The target is a polymerase nucleotidyl transferase domain-containing protein from a Syntrophomonadaceae bacterium.

Target sequence, possibly a single domain: MAIEHVNTLSEKLLHRFDPVMVLLFGSYAKGNNHMDSGVDLCLVVEAETPEIRQQLEYEIEHFLYSEEDILPVDVIVYSKQEWSENIGDPASFATHILKDGVVLYERQ

Starting antibody Fv, numbered sequentially along each chain: VH: QVQLQQPGTELVKPGASVKLSCKASGYGFTSSLMHWVKQRPGQGLEWIGHISTGSGNTNYNEKFKRMATLTVDKSSSTAYMQLSSLTSEDSAVYYCARTSDITEPGMSYWGQGTSVTVSS VL: EIQMTQTTSSLSASLGDRVTISCRASQDIDDMLNWYQQKPDGTVKLLIYYASRLASGVPSRFSGSGSGTDYSLTISNLEQEDIATYFCQQLDDFPLTFGGGTKLEIK

A model of the two together, with the target as the first chain:
Amino acid sequence: MAIEHVNTLSEKLLHRFDPVMVLLFGSYAKGNNHMDSGVDLCLVVEAETPEIRQQLEYEIEHFLYSEEDILPVDVIVYSKQEWSENIGDPASFATHILKDGVVLYERQ
Amino acid sequence: QVQLQQPGTELVKPGASVKLSCKASGYGFTSSLMHWVKQRPGQGLEWIGHISTGSGNTNYNEKFKRMATLTVDKSSSTAYMQLSSLTSEDSAVYYCARTSDITEPGMSYWGQGTSVTVSS
Amino acid sequence: EIQMTQTTSSLSASLGDRVTISCRASQDIDDMLNWYQQKPDGTVKLLIYYASRLASGVPSRFSGSGSGTDYSLTISNLEQEDIATYFCQQLDDFPLTFGGGTKLEIK
Repeated sequence: MAIEHVNTLSEKLLHRFDPVMVLLFGSYAKGNNHMDSGVDLCLVVEAETPEIRQQLEYEIEHFLYSEEDILPVDVIVYSKQEWSENIGDPASFATHILKDGVVLYERQ
Repeated sequence: QVQLQQPGTELVKPGASVKLSCKASGYGFTSSLMHWVKQRPGQGLEWIGHISTGSGNTNYNEKFKRMATLTVDKSSSTAYMQLSSLTSEDSAVYYCARTSDITEPGMSYWGQGTSVTVSS
Repeated sequence: EIQMTQTTSSLSASLGDRVTISCRASQDIDDMLNWYQQKPDGTVKLLIYYASRLASGVPSRFSGSGSGTDYSLTISNLEQEDIATYFCQQLDDFPLTFGGGTKLEIK
């Protein structure tokens, strides 16, 4: 099932990138997946600068693409600062993710 | 963990200004939104506005926009609210409150509040 | 501006009771609603976010429910420490606004 695959991906991401949080969103999170069945993941990461966050996003995207799993995965990456500011705005995409998504992992 | 320290009381004359402080301390201070909230005696809570502790960007309740100014000083981990041209209707407790890092939108951590008294 | 109404300003109950506090928004706020507890000493704590999600460290006897314009906070098995004023707050649109509060007393 796609949920078991998503949980496996989440564990691989934890070991490789040590994110602060991983969320599932989009059609899979709401149970509304259709023909375009891509898995939407959001990672919140420690990044001191936008350039570091951008580099991590690139590395995460390439890691996911190179995995043996064939299910399409789209990822969006926020730094912890970006995330905190965005969830304070009800219109932001991060608020949409947090409200309608499923938290797969949160660092304690 | 984050703790928010506010002075307990401020006495101010009508027409004067006051600058209220909110000093963050404890483990793991992170960038967040710092909110300011007013509570008059026996009344509810009013949102004044917020400021990003990272970027300094502000968002104000229009009701308070002409009298309140929010700033931050990153080097001292302190947020400030300046209130100007005070009247007796501005006597209230003023709270600072911040968001949690990642999962709880809104005001997860609150200061103890500063009681501002405006009297002639 | 979205107005939040808590019709009950004061409520008395006995230890062990189940208490429900209501909150109504002037428009659909799509579960963008938080509940706060203010103790008599002024200390404020987040209890519930997004209508039904329990905040970190909050006892499970607190729960939130509702949708659209109508929301509720339920306290099961009321304890002495639950003496407080409870505020709802919408976070669907700026300015953020609070209900008038419901003061809970234990007889």

All structures and changes in binding described here come from prediction, not measurement.

The first step pairs heavy-chain S32G with light-chain F94Y, and predicted affinity rises. In CDR-H1, the serine only grazes target S84, whereas glycine forms a backbone hydrogen bond to it, perhaps because the loop can approach more closely. In CDR-L3, tyrosine keeps the ring packed against target D89 and P90 and adds a hydrogen bond to D89. Either mutation could account for the gain, which comes despite a lost hydrogen bond from heavy-chain S55 to target E85. This variant becomes the parent sequence, the best so far and the basis for further mutation.

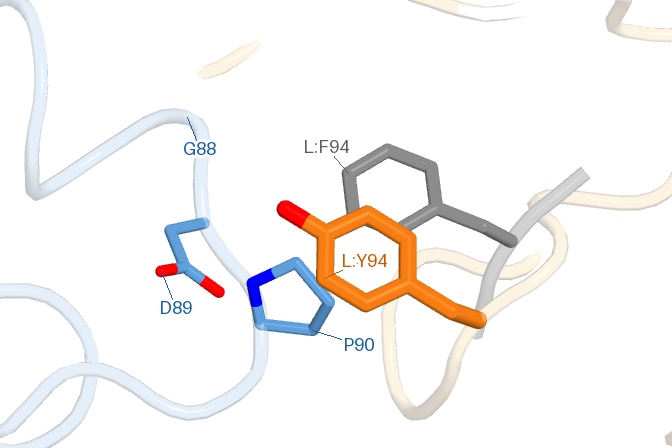
Light-chain F94Y beside target G88, D89 and P90, with the old side chain gray, the new one orange and target residues blue. Throughout, dashed lines are the polar contacts of just the one model drawn; the text counts only contacts that most of the models share.

Heavy-chain L33R makes predicted binding much weaker. Leucine in this CDR-H1 position rests on target G88. Arginine instead reaches target D89 and hydrogen-bonds to the backbone of E85 and I87, while heavy-chain S52 loses its hydrogen bond to E85. The new polar contacts apparently cannot replace a compact nonpolar fit against glycine, and leucine stays.

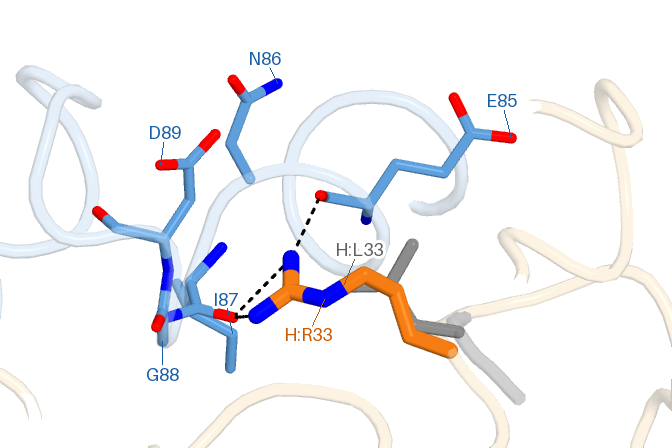
Heavy-chain L33R with target E85, I87, G88 and D89.

Heavy-chain S31L is predicted to stabilize the complex. This CDR-H1 residue gives up a hydrogen bond to target S84 and packs against K80 and Q81, and the bond from heavy-chain S55 to target E85 returns. Lysine and glutamine have hydrocarbon stems beneath their polar tips, which probably suit leucine. The mutation joins the parent sequence.

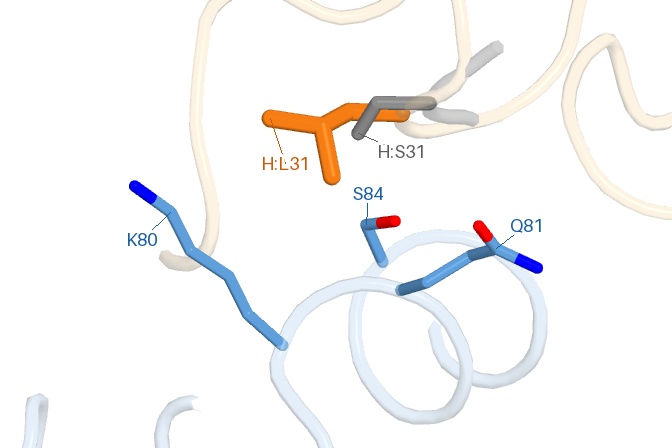
Heavy-chain S31L with target K80, Q81 and S84.

With heavy-chain T103I and light-chain D31W/Y94N, predicted affinity falls sharply. Isoleucine in CDR-H3 turns glancing contacts with target M21 and E106 into packing, but tryptophan in CDR-L1, replacing an aspartate at the edge of target K99, finds no consistent partner. Asparagine still meets target P90, though with less surface than an aromatic ring offers. Heavy-chain S55 also loses its bond to target E85, and light-chain M32 its packing on target T95. The cause cannot be assigned to one mutation, and none is kept.

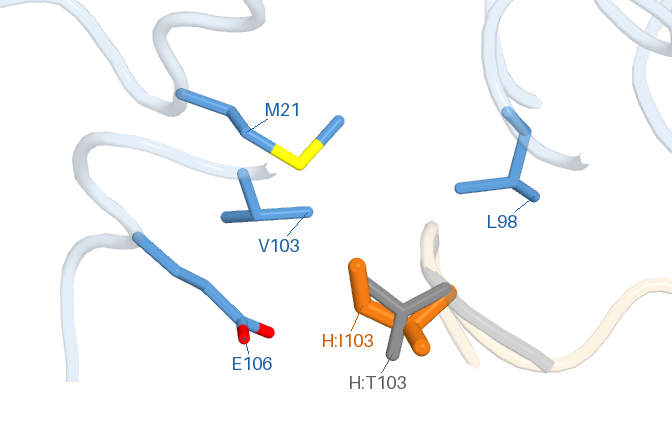
Heavy-chain T103I with target M21, L98 and E106.

Heavy-chain G32S/T103E with light-chain Y94F is predicted to destabilize the complex severely. The variant cannot be placed reliably on the target, so its contacts are unknown. It undoes both mutations of the first step and puts a negative charge at a position previously near target E106 and the nonpolar M21 and L98; either could contribute. The parent sequence stands.

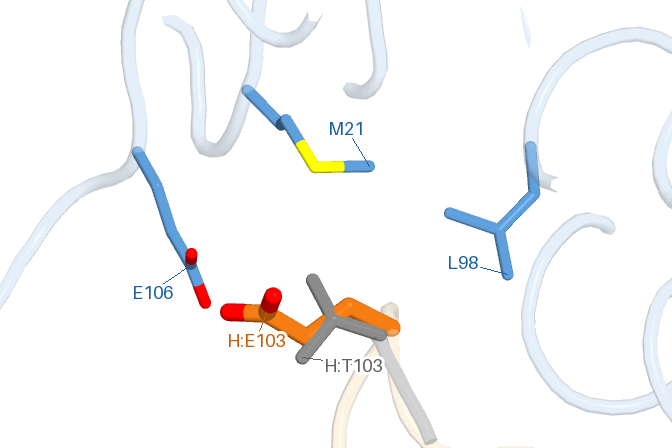
Heavy-chain T103E with target M21, L98 and E106.

Combining heavy-chain S52G with light-chain M32F/L91M gives stronger predicted binding. Phenylalanine in CDR-L1 keeps the old contacts with target T95 and K99 and extends to H96. In CDR-L3, leucine only brushes target P90, whereas methionine packs against G88. In CDR-H2, glycine surrenders the serine's hydrogen bond and packing with target E85, but heavy-chain G54 and S55 gain backbone hydrogen bonds to it, suggesting that the loop settles around the carboxylate. All three mutations enter the parent sequence, their separate contributions unresolved.

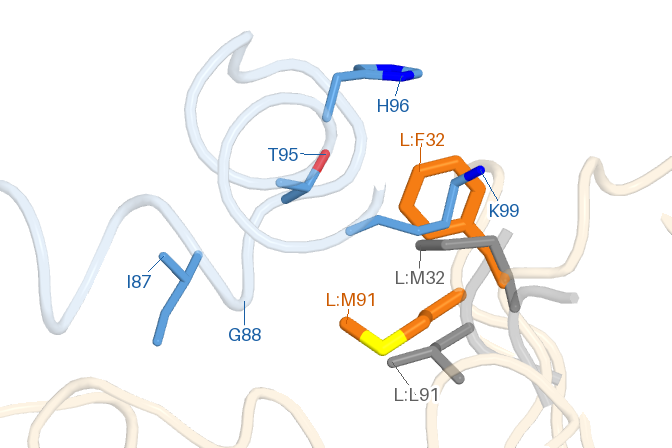
Light-chain M32F/L91M with target G88, T95, H96 and K99.

Heavy-chain D101E leaves predicted affinity essentially unchanged. The CDR-H3 aspartate lies at the fringe of target S84 and I87, and the longer glutamate reaches K80 to form a salt bridge. The cost of desolvating and ordering flexible side chains may cancel the attraction. Aspartate is retained.

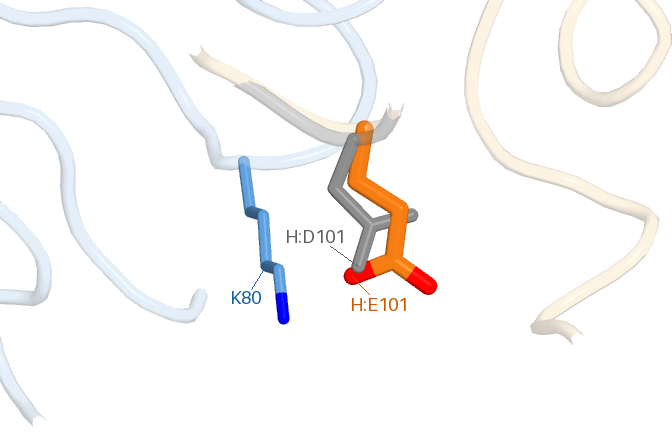
Heavy-chain D101E with target K80.

Predicted binding is weaker with heavy-chain L33H/G54Y and light-chain D92F. Histidine packs against target E85 and G88 as leucine does, tyrosine keeps the backbone bond to E85 and adds packing on Q81, and phenylalanine, like aspartate, hardly reaches P90. Light-chain M91, however, loses its packing on target G88. That loss or histidine's polarity may matter, but the contacts give no clear answer. The mutations are dropped.

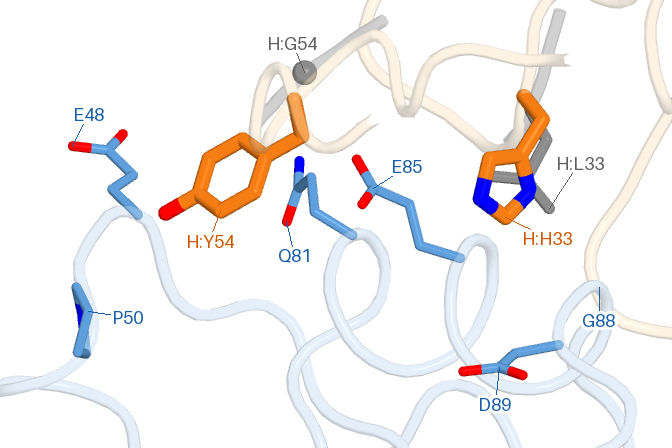
Heavy-chain L33H/G54Y with target Q81, E85 and G88.

Light-chain D30E/Y50D lowers predicted affinity. In CDR-L1, glutamate preserves the backbone hydrogen bond to target K99 but loses the salt bridge, so equal charge does not ensure equal geometry. In CDR-L2, aspartate still touches K99 but lacks tyrosine's packing on target L98 and its hydrogen bond to the T95 backbone. Extra negative charge near the lysine seems a poor exchange for these contacts, and neither mutation is kept.

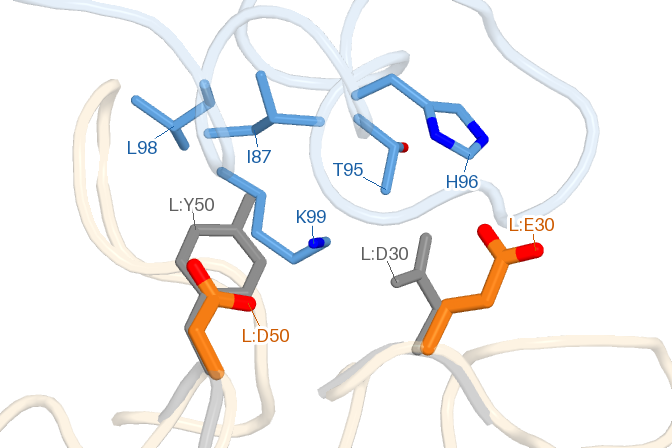
Light-chain D30E/Y50D with target T95, L98 and K99.

Heavy-chain T30L/L33Y plus light-chain F32Y is predicted to destabilize the complex. Heavy-chain position 30 remains marginal to target Q81, and position 33 still packs against target E85 and G88. The light-chain tyrosine retains the ring's contacts and adds a hydrogen bond to target H96. Heavy-chain G54, though, loses its backbone bond to E85, possibly because the bulkier residue at 33 disturbs CDR-H2. The parent sequence is unchanged.

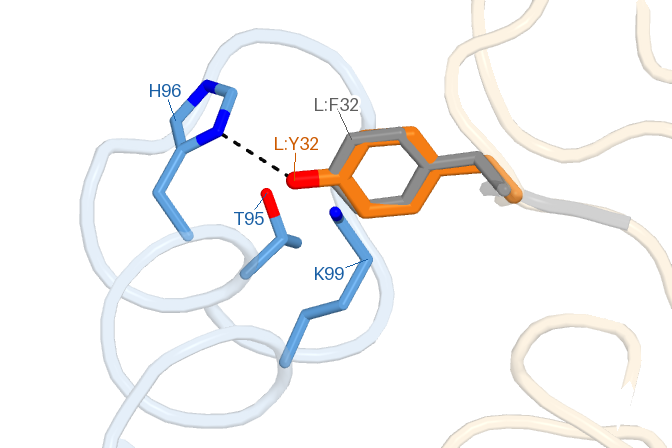
Light-chain F32Y with target T95, H96 and K99.

Predicted affinity falls with heavy-chain D101K and light-chain L96F. Lysine, like the aspartate it replaces, makes little contact, and phenylalanine in CDR-L3 meets target P90 as leucine does. Heavy-chain T103 gains packing on target M21, while light-chain M91 loses it on target G88. Crowding by the ring or a positive charge near target K80 could be responsible. Both mutations are discarded.

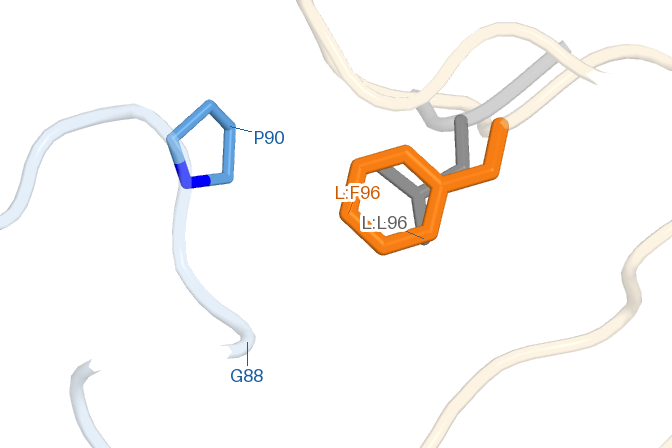
Light-chain L96F with target G88 and P90.

Heavy-chain L33K/P105M with light-chain F32N makes predicted binding far weaker. No dependable bound arrangement emerges, so only the old contacts offer clues. The step replaces the leucine on target E85 and G88 and the ring on T95, H96 and K99 with polar side chains. It also removes a lightly contacting proline that may shape CDR-H3. Nothing is carried forward.

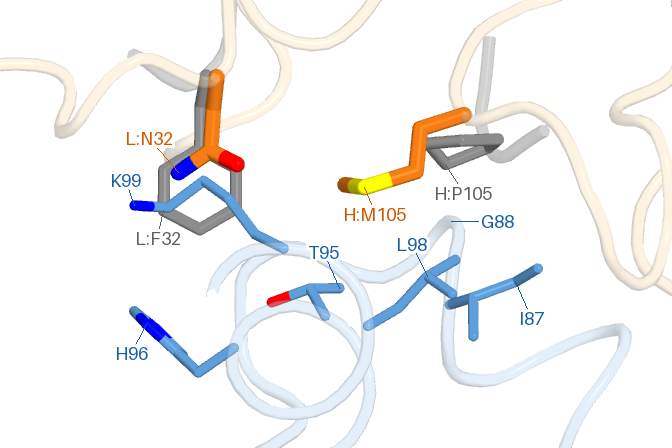
Heavy-chain P105M and light-chain F32N, laid onto the parent sequence's pose, with target G88, T95, H96, L98 and K99.

After heavy-chain I102L, predicted binding is about the same. At this CDR-H3 position, both isomers pack against target M21, K80 and W83 and form a backbone hydrogen bond to W83. Leucine adds contact with S84, and heavy-chain T103 with target L98, without evident benefit. The site seems to care more about nonpolar bulk than branching. Isoleucine stays.

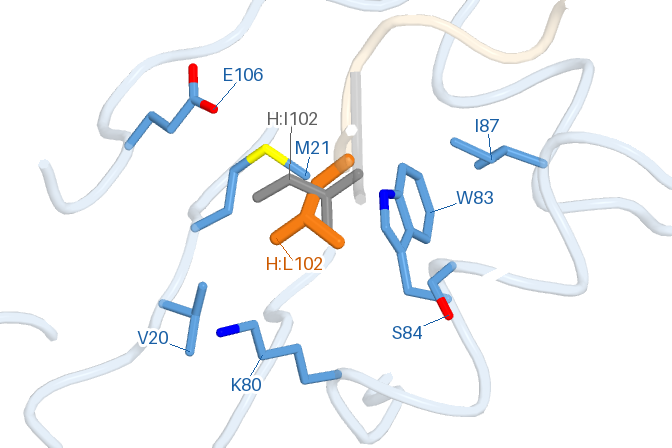
Heavy-chain I102L with target M21, K80, W83 and S84.

Heavy-chain S55H with light-chain D31Q reduces predicted affinity. Histidine preserves serine's hydrogen bonds to target E85 and adds packing, while glutamine, like aspartate, only skims target K99. These contacts do not explain the decline. The parent sequence is retained.

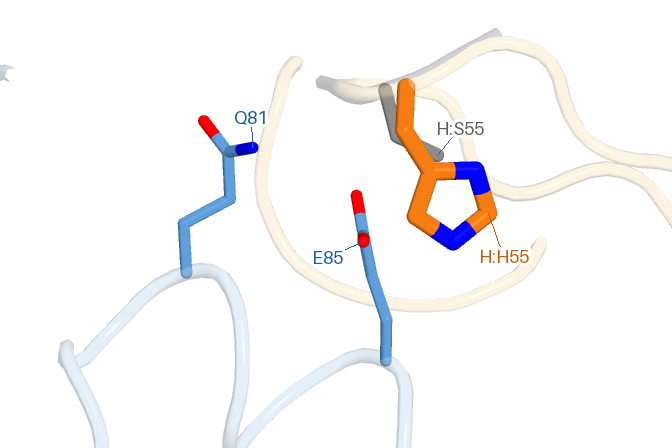
Heavy-chain S55H with target Q81 and E85.

Heavy-chain S55T/I102S/E104F is predicted to destabilize the complex greatly. Serine loses isoleucine's packing on target M21, K80 and W83, along with the backbone bond to W83. Threonine still hydrogen-bonds to target E85, but the backbone bonds from heavy-chain positions 54 and 55 disappear, as does that from light-chain D30 to target K99. Phenylalanine, replacing a barely engaged glutamate, packs against target M21 and L98, and heavy-chain D101 gains a salt bridge with target K80. Losing the nonpolar anchor and backbone bonds plausibly outweighs such gains, and the variant is set aside.

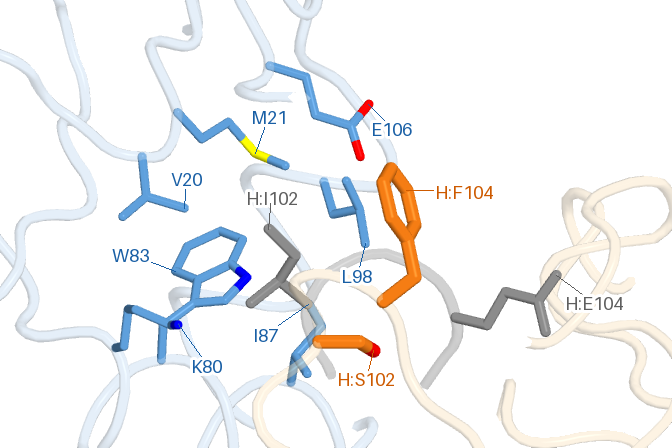
Heavy-chain I102S/E104F with target M21, K80, W83 and L98.

With heavy-chain G32L/P105I, predicted affinity falls steeply. The variant's placement on the target is too uncertain to reveal new contacts. In the parent sequence, the CDR-H1 glycine makes a backbone hydrogen bond to target S84, and the CDR-H3 proline sits at the edge of target I87, G88 and L98. Leucine may obstruct the close approach that glycine allows, and losing the rigid proline may loosen its loop, but neither effect is isolated. Both mutations are left behind.

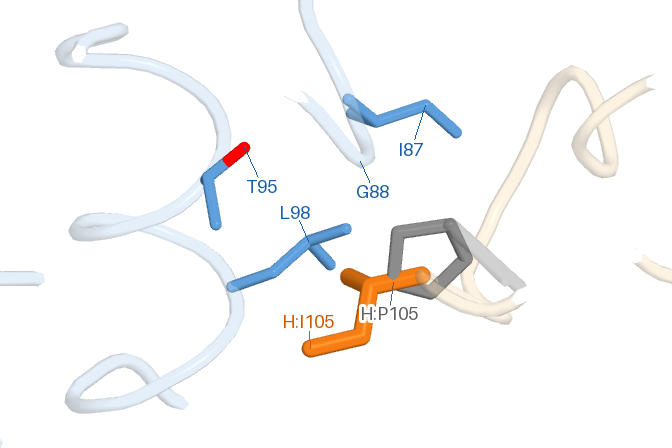
Heavy-chain P105I with target I87, G88, T95 and L98.

The best design overall carries heavy-chain S31L/S32G/S52G and light-chain M32F/L91M/F94Y. Its interface is modelled with confidence, and its predicted binding is much stronger than that of the starting antibody.

Final sequence: VH: QVQLQQPGTELVKPGASVKLSCKASGYGFTLGLMHWVKQRPGQGLEWIGHIGTGSGNTNYNEKFKRMATLTVDKSSSTAYMQLSSLTSEDSAVYYCARTSDITEPGMSYWGQGTSVTVSS VL: EIQMTQTTSSLSASLGDRVTISCRASQDIDDFLNWYQQKPDGTVKLLIYYASRLASGVPSRFSGSGSGTDYSLTISNLEQEDIATYFCQQMDDYPLTFGGGTKLEIK

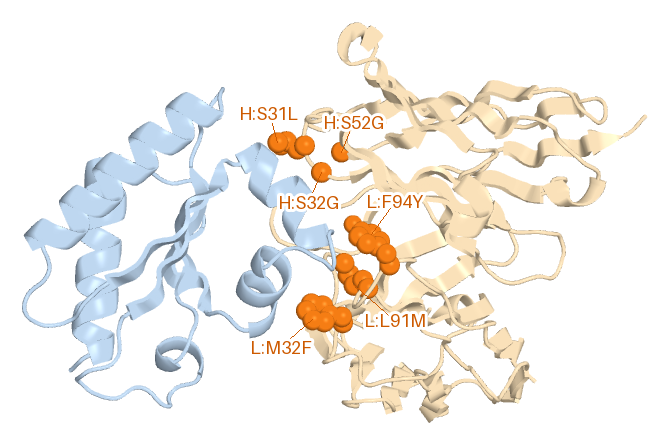
The whole final complex, with the target pale blue, the binder pale orange and side chains that differ from the start as orange spheres.

Against this target, the predictions favor aliphatic side chains at three heavy-chain positions: leucine at 31 against target K80, Q81 and S84; leucine at 33 against E85 and G88; and isoleucine or leucine at 102 against M21, K80 and W83. Of the retained mutations, only heavy-chain S31L shows its predicted benefit in isolation. The favored design also has small residues where the backbone makes hydrogen bonds, with heavy-chain G32 at target S84, and heavy-chain G54 and S55, near G52, at target E85.

On the light chain, the predictions favor aromatic F32 and Y50 over the target surface formed by T95, H96, L98 and K99, with light-chain D30 pairing with that lysine and R53 bonding to its backbone. Light-chain M91, Y94 and L96 supply mostly nonpolar cover for target G88, D89 and P90.

The predictions argue against arginine at heavy-chain 33, and variants with lysine or a ring there also fare worse, although alongside other mutations. With the same caveat, they disfavor replacing heavy-chain G32 or P105, placing a small polar residue at heavy-chain 102, and losing the rings at light-chain 32, 50 and 94. An added salt bridge or hydrogen bond does not by itself promise higher predicted affinity, especially when existing packing or backbone bonds are lost.